# Side-chain swaps in a minibinder against a Verrucomicrobiota thioesterase

Target, a thioesterase from Verrucomicrobiota (possibly a single domain of it): MNLRNQVESFLRDKIPLATAMGVRVVTLDPLAIEAPVALNSNHLGTAFGGSINAVATLAGYALLWLALHDDPSVRLVIAESSIRFLRPVRNTIRAVCGRPEESLTTLKSELAAHNRGRIRLRVRVEEGGAPAAEFEGLFVAIRSD

Starting minibinder, 64 residues: MRIEVERELGLDEDGDEEPVYVADAYWDGEDNPNGIDLRVRVTAKTKDDALLNAIAQILLMAAL

Structure prediction before any mutation:
Amino acid sequence: MNLRNQVESFLRDKIPLATAMGVRVVTLDPLAIEAPVALNSNHLGTAFGGSINAVATLAGYALLWLALHDDPSVRLVIAESSIRFLRPVRNTIRAVCGRPEESLTTLKSELAAHNRGRIRLRVRVEEGGAPAAEFEGLFVAIRSD
Amino acid sequence: MRIEVERELGLDEDGDEEPVYVADAYWDGEDNPNGIDLRVRVTAKTKDDALLNAIAQILLMAAL
Repeated sequence: MNLRNQVESFLRDKIPLATAMGVRVVTLDPLAIEAPVALNSNHLGTAFGGSINAVATLAGYALLWLALHDDPSVRLVIAESSIRFLRPVRNTIRAVCGRPEESLTTLKSELAAHNRGRIRLRVRVEEGGAPAAEFEGLFVAIRSD
Repeated sequence: MRIEVERELGLDEDGDEEPVYVADAYWDGEDNPNGIDLRVRVTAKTKDDALLNAIAQILLMAAL
């Protein structure tokens, strides 16, 4: 089974909007997802800010799903998000979330000890090698008994 | 749910001052489907972009 396709299917099965936005998983490390502006545009031909924020959120979600999916009792939610829009995106919304190994190790330890863990993820939205938005999210993983 | 928008001074790429708008949204865990407090901050160059994107984002977070 292709792991990239598994991540993409998780997003599309859980989030119908991801399918409508045309989200694709491009790489796993760093985790990068893309969505076409053609499906996410305003009348001026640039990406809707809401789509940019959503794609960035999904990149963080996908990274955490990839790290935690071997335990189906774990649920992921996002509790806090912050985004700064820097410049328009005109062709492809590309969101990149680096894999923070030390933070992931801490998250897994918290889950093991308390059935609950928190992690902050930073996601850069980019076009043409330049940042278009800066995103940060506080994600919470919760294991049910 | 509460949402506030404030105008602030930011810096452009050259270090010159420019106005930006910061929207903060909060949705108490007792009132949302996720059962945890949700918080969103959006910084954008227009008030409408900050406000509308904060609303859209907090609703998305509650739906995930």

The site has two parts. The binder's third strand pairs with a target strand, making backbone hydrogen bonds from Arg39, Arg41 and Thr43 to the target's Ala79, Ser81, Ile83 and Phe85. Alongside, the binder's first helix rests against a helical stretch of the target that includes Gly49, Asn53, Ala54 and Thr57.

Nothing here is measured in a lab: every structure and effect is a computer prediction. Each variant is compared with its parent, the best design so far.

## Isoleucine in place of Thr43

Problem: What does isoleucine do in place of Thr43, on the binder's pairing strand?

Solution: Predicted binding is essentially unchanged, and the parent stays. Both residues make backbone hydrogen bonds with target Ile83 and Phe85 and lie against Arg84, so the threonine hydroxyl seems dispensable.

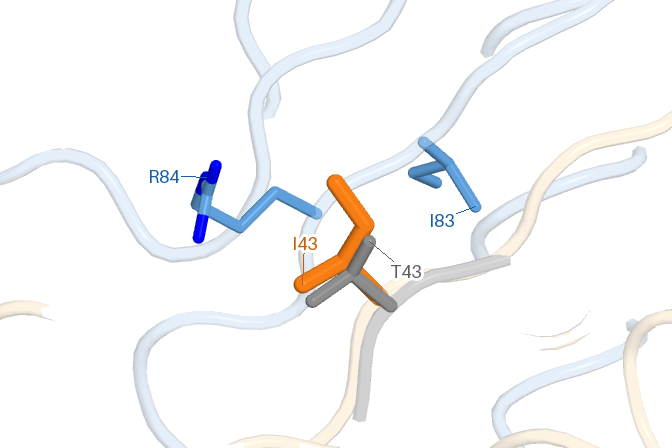
Isoleucine (orange) in place of Thr43 (gray), with target Ile83 and Arg84 (blue). The close-ups each come from a single predicted structure, whose polar contacts are dashed; the text follows the consensus of the predictions, so the two can differ.

## Tryptophan in place of Asp37

Problem: How does a binder loop take to tryptophan in place of Asp37?

Solution: The swap is predicted to weaken binding and is dropped. Like aspartate, the large ring only grazes target Ala79. The contacts do not explain the loss.

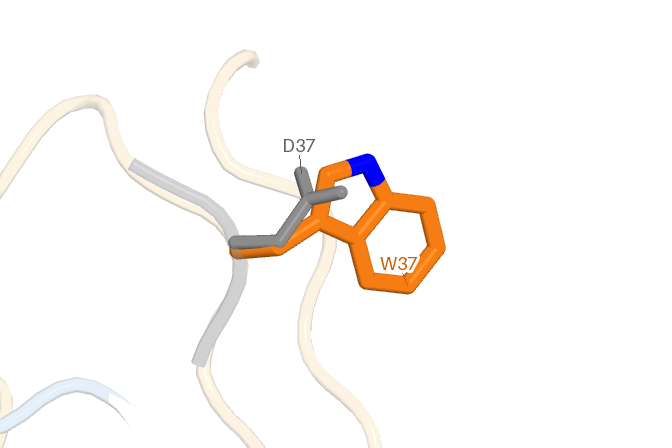
Tryptophan in place of Asp37, with no target residue near enough to draw.

## Histidine in place of Val40

Problem: What follows from histidine in place of Val40, on the binder's third strand?

Solution: Predicted binding is reduced, so valine stays. Valine hardly reaches target Ser81, whereas histidine hydrogen-bonds to target Asn53 and Ser81 and presses against Ser81 through Ile83. However, binder Gln57 loses its bonds to those same two partners, suggesting that the new contacts come at the cost of useful old ones.

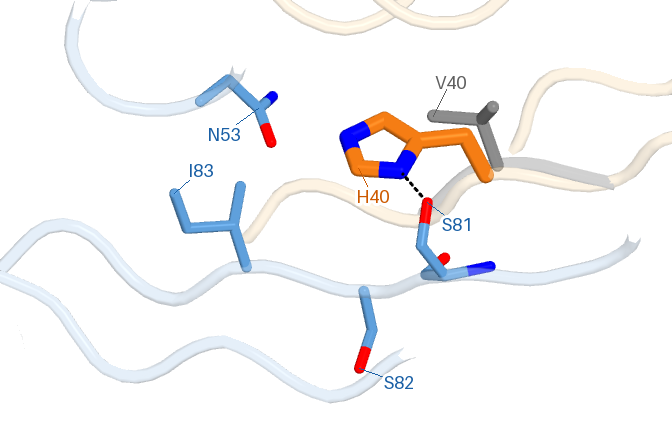
Histidine in place of Val40, with target Asn53, Ser81, Ser82 and Ile83.

## Leucine in place of Arg39

Problem: On the same strand, what is the effect of leucine in place of Arg39?

Solution: Predicted binding falls sharply, and the swap is discarded. Arginine makes backbone bonds with target Ala79 and Ser81 and lies against Glu80 in a salt bridge. The variant cannot be placed reliably on the target, so the cause is uncertain.

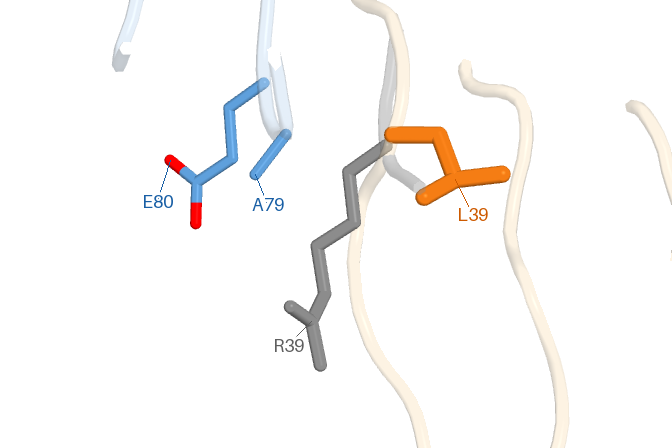
Leucine in place of Arg39, overlaid on the parent's pose, with target Ala79 and Glu80.

## Leucine in place of Gln57

Problem: How does the binder's helix fare with leucine in place of Gln57?

Solution: This is predicted to weaken binding, and glutamine is retained. Glutamine hydrogen-bonds to target Asn53, Thr57 and Ser81, while leucine merely rests against Asn53. Neighbouring binder residues gain contacts, but these apparently cannot make up for a nonpolar side chain among polar partners.

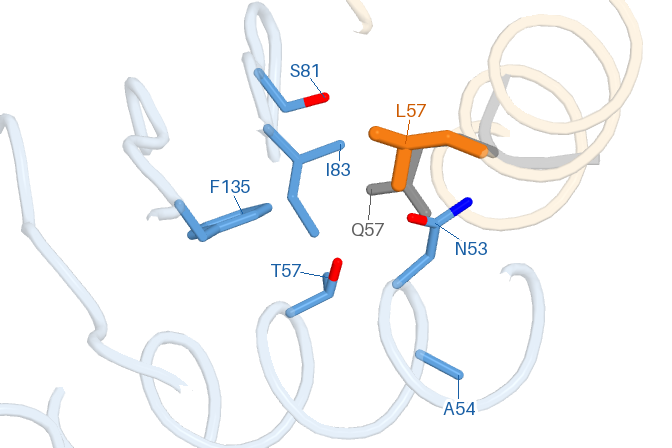
Leucine in place of Gln57, with target residues including Asn53, Thr57 and Ser81.

## Leucine in place of Glu13

Problem: What happens with leucine in place of Glu13, in a binder loop?

Solution: Predicted binding stays about level, and the parent stands. Glutamate's salt bridge to target Arg87 disappears, and leucine finds no lasting partner. The bridge probably contributes little, as is common where water competes for the charges.

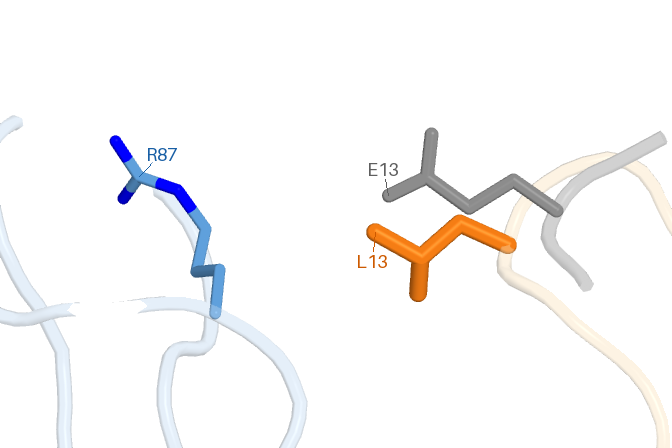
Leucine in place of Glu13, with target Arg87.

## Phenylalanine in place of Asn34

Problem: What about phenylalanine in place of Asn34, also a binder loop residue?

Solution: Predicted binding is greatly reduced, and the swap is dropped. Asparagine brushes target Val77, while phenylalanine makes no consistent contact. Binder Ile36 also loses its packing against target Val77 and Ala79, which suggests that the loop's shape is disturbed.

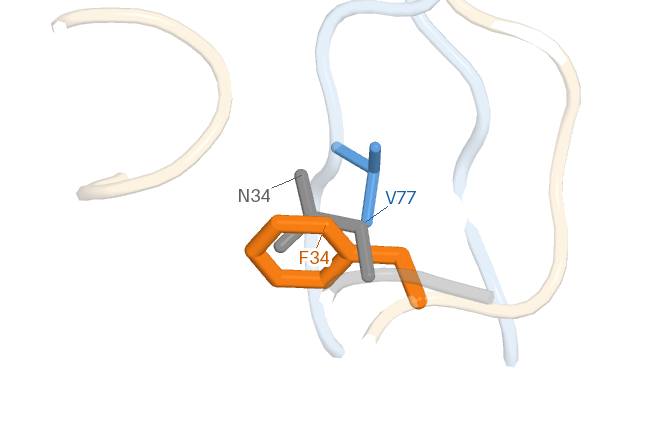
Phenylalanine in place of Asn34, with target Val77.

## Leucine in place of binder Asn53

Problem: What does leucine do in place of the binder's own Asn53, on its helix?

Solution: Predicted binding hardly moves, so the parent remains. Leucine keeps the packing against target Gly49 and Phe85 and adds Phe48, but gives up the hydrogen bond to Gly50's backbone. Binder Glu13 also loses its salt bridge. Gains and losses may cancel.

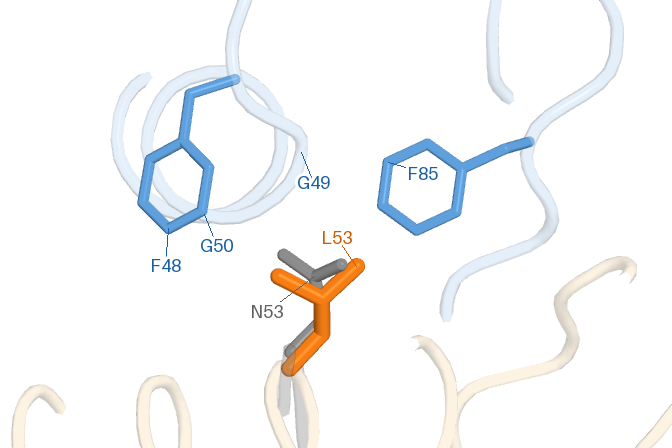
Leucine in place of binder Asn53, with target Phe48, Gly49, Gly50 and Phe85.

## Glutamate in place of Thr43

Problem: How does glutamate in place of Thr43 suit the binder's pairing strand?

Solution: It leaves predicted binding much the same and is not kept. The backbone bonds to target Ile83 and Phe85 persist, as does packing against Arg84. No salt bridge appears, although opposite charges are now neighbours.

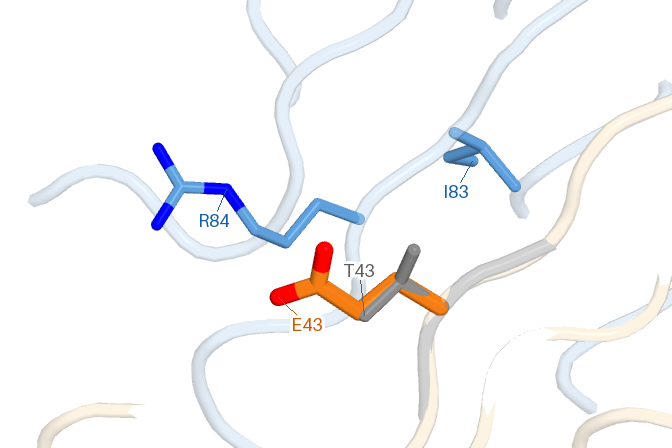
Glutamate in place of Thr43, with target Ile83 and Arg84.

## Tyrosine in place of Gln57

Problem: What comes of tyrosine in place of Gln57, on the binder's helix?

Solution: The swap is predicted to weaken binding severely and is rejected. Glutamine bonds to target Asn53, Thr57 and Ser81, but with tyrosine no dependable arrangement of the complex emerges. The rigid ring may be too large for this polar spot.

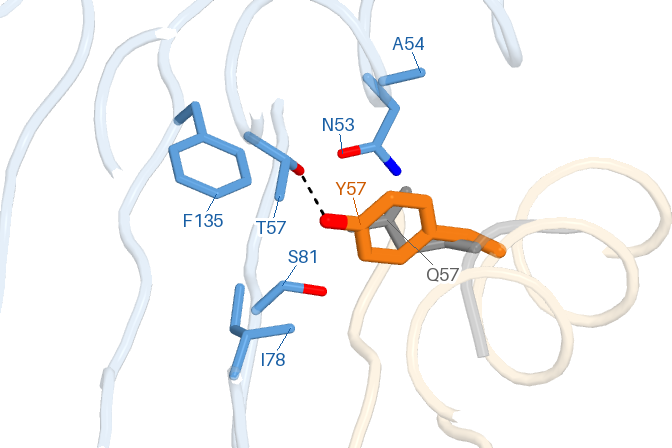
Tyrosine in place of Gln57, with target residues including Asn53, Thr57, Ser81 and Phe135.

## Phenylalanine in place of Leu60

Problem: A turn further along the binder's helix, what does phenylalanine do in place of Leu60?

Solution: Predicted binding is improved, and this variant becomes the parent. Leucine rests against target Ala54 alone, while phenylalanine also reaches Leu17, Thr57 and Leu58. The broader ring seems to cover a largely hydrophobic patch that leucine leaves partly open.

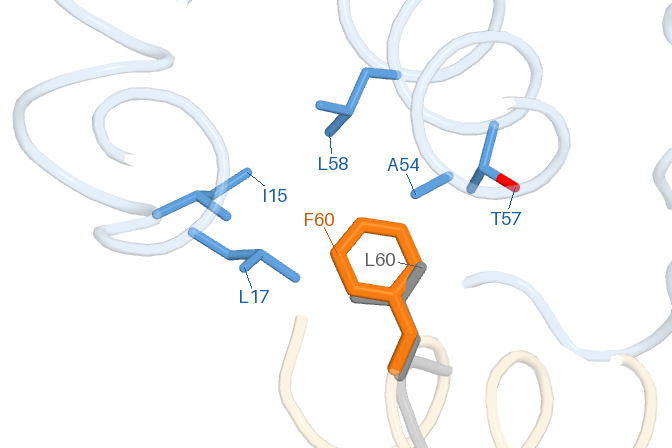
Phenylalanine in place of Leu60, with target Ile15, Leu17, Ala54, Thr57 and Leu58.

## Glutamate in place of Gln57

Problem: With Phe60 now in the binder's helix, how does glutamate fare in place of Gln57?

Solution: Predicted binding is about unchanged, and glutamine stays. Glutamate still touches target Asn53 and hydrogen-bonds to Thr57, though the bonds to Asn53 and Ser81 go. Set beside leucine and tyrosine, this suggests that a polar side chain of glutamine's size matters more than keeping every bond.

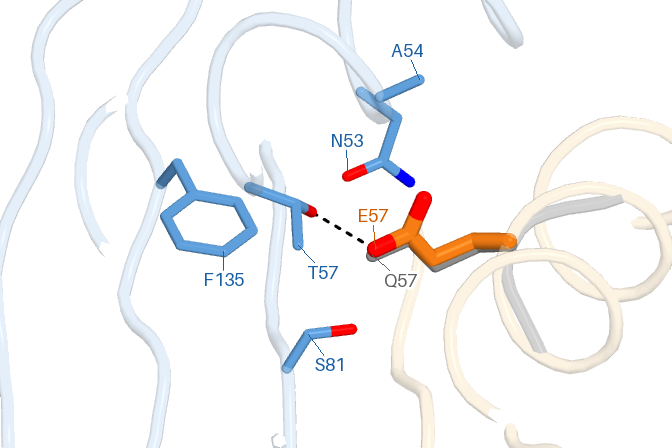
Glutamate in place of Gln57, with target residues including Asn53, Thr57 and Ser81.

## Isoleucine in place of Thr43, with Phe60

Problem: What does isoleucine in place of Thr43 do on this parent's pairing strand?

Solution: Again predicted binding holds steady, and the swap is left out. The backbone bonds to target Ile83 and Phe85 and the contact with Arg84 all survive. This position appears to work mainly through its backbone.

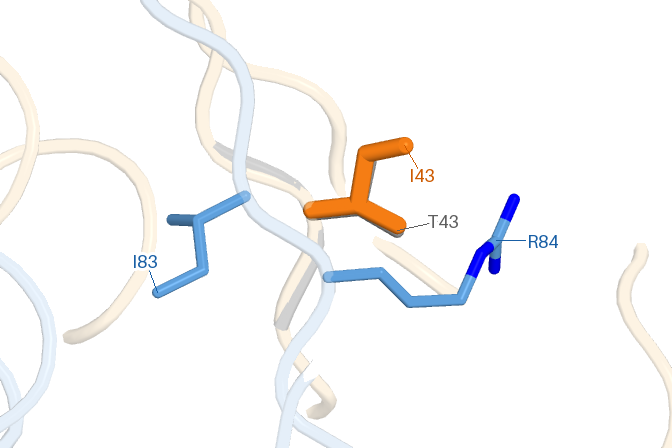
Isoleucine in place of Thr43, with target Ile83 and Arg84.

## Arginine in place of Lys45

Problem: In the binder loop after that strand, what is the effect of arginine in place of Lys45?

Solution: There is no clear change in predicted binding, so lysine remains. Lysine only skims target Leu86, whereas arginine hydrogen-bonds to its backbone. A bond from so flexible a side chain may bring little net gain.

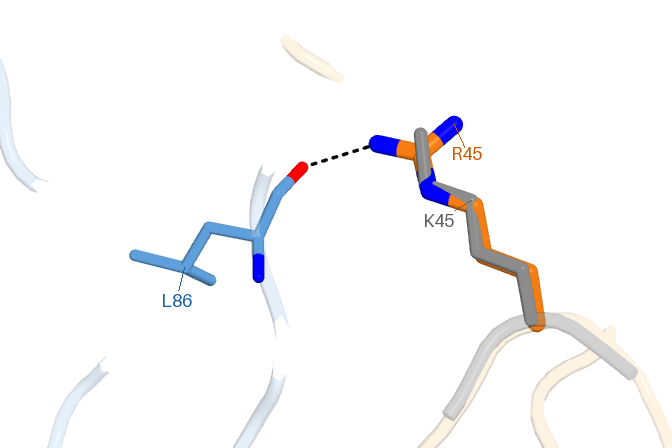
Arginine in place of Lys45, with target Leu86.

## Histidine in place of Arg39

Problem: How does the binder's third strand respond to histidine in place of Arg39?

Solution: Predicted binding is much as before, and the parent is kept. Histidine preserves the backbone bonds to target Ala79 and Ser81 but loses the packing against Glu80. Arginine already lacks its salt bridge in this parent, so contact with Glu80 looks optional.

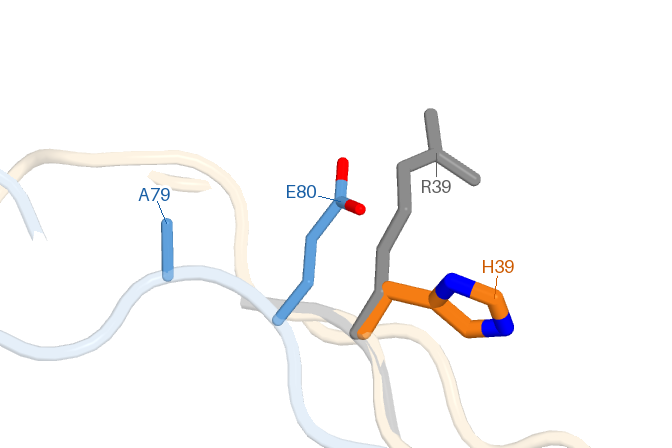
Histidine in place of Arg39, with target Ala79 and Glu80.

## Leucine in place of Arg39, with Phe60

Problem: What happens at that strand position when this parent has leucine in place of Arg39?

Solution: Predicted binding is again sharply reduced, and arginine stays. The parent pairs with target Ala79 and Ser81 and touches Glu80, while the variant has no trustworthy bound structure. Since histidine is tolerated, lost charge alone is an unlikely cause. The position may need a polar side chain.

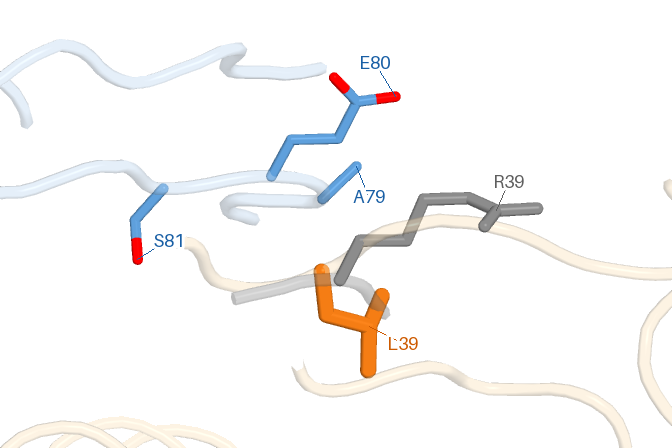
Leucine in place of Arg39, overlaid on the parent's pose, with target Ala79, Glu80 and Ser81.

## Serine in place of binder Asn53

Problem: What does serine do in place of Asn53, on the binder's helix?

Solution: It is predicted to strengthen binding and is carried forward. Serine keeps the contacts with target Gly49 and Phe85 but lacks the hydrogen bond to Gly50, and binder Ala56 now meets target Phe48. The smaller side chain may let the helix settle closer.

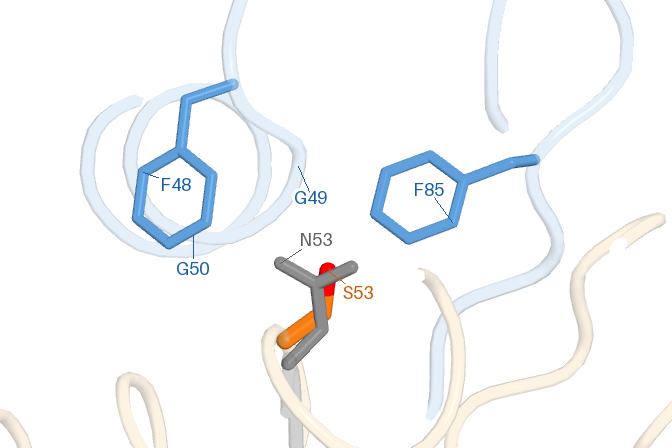
Serine in place of binder Asn53, with target Phe48, Gly49, Gly50 and Phe85.

## What this target wants from a binder

The best design has phenylalanine in place of Leu60 and serine in place of Asn53, and its predicted binding is much improved over the start.

Final sequence: MRIEVERELGLDEDGDEEPVYVADAYWDGEDNPNGIDLRVRVTAKTKDDALLSAIAQILFMAAL

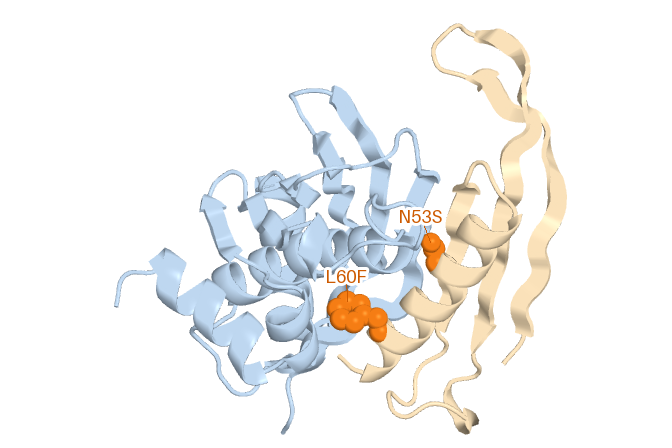
The whole final complex, with the target pale blue, the binder pale orange and its Ser53 and Phe60 side chains as orange spheres.

The predictions favor a binder strand whose positions 39, 41 and 43 pair through the backbone with the target's Ala79 to Phe85 stretch, with nonpolar packing from binder Ile36 and Val42. Position 43 accepts threonine, isoleucine or glutamate, while position 39 accepts arginine or histidine.

On the binder's helix, they favor small serine at 53, glutamine or glutamate at 57 facing target Thr57, and phenylalanine at 60 against target Leu17, Ala54 and Leu58. Binder Met61 and Leu64 add further packing, though neither is varied here.

The swaps to avoid, by these predictions, are leucine at binder position 39, leucine or tyrosine at 57, histidine at 40, and large aromatic rings at loop positions 34 and 37.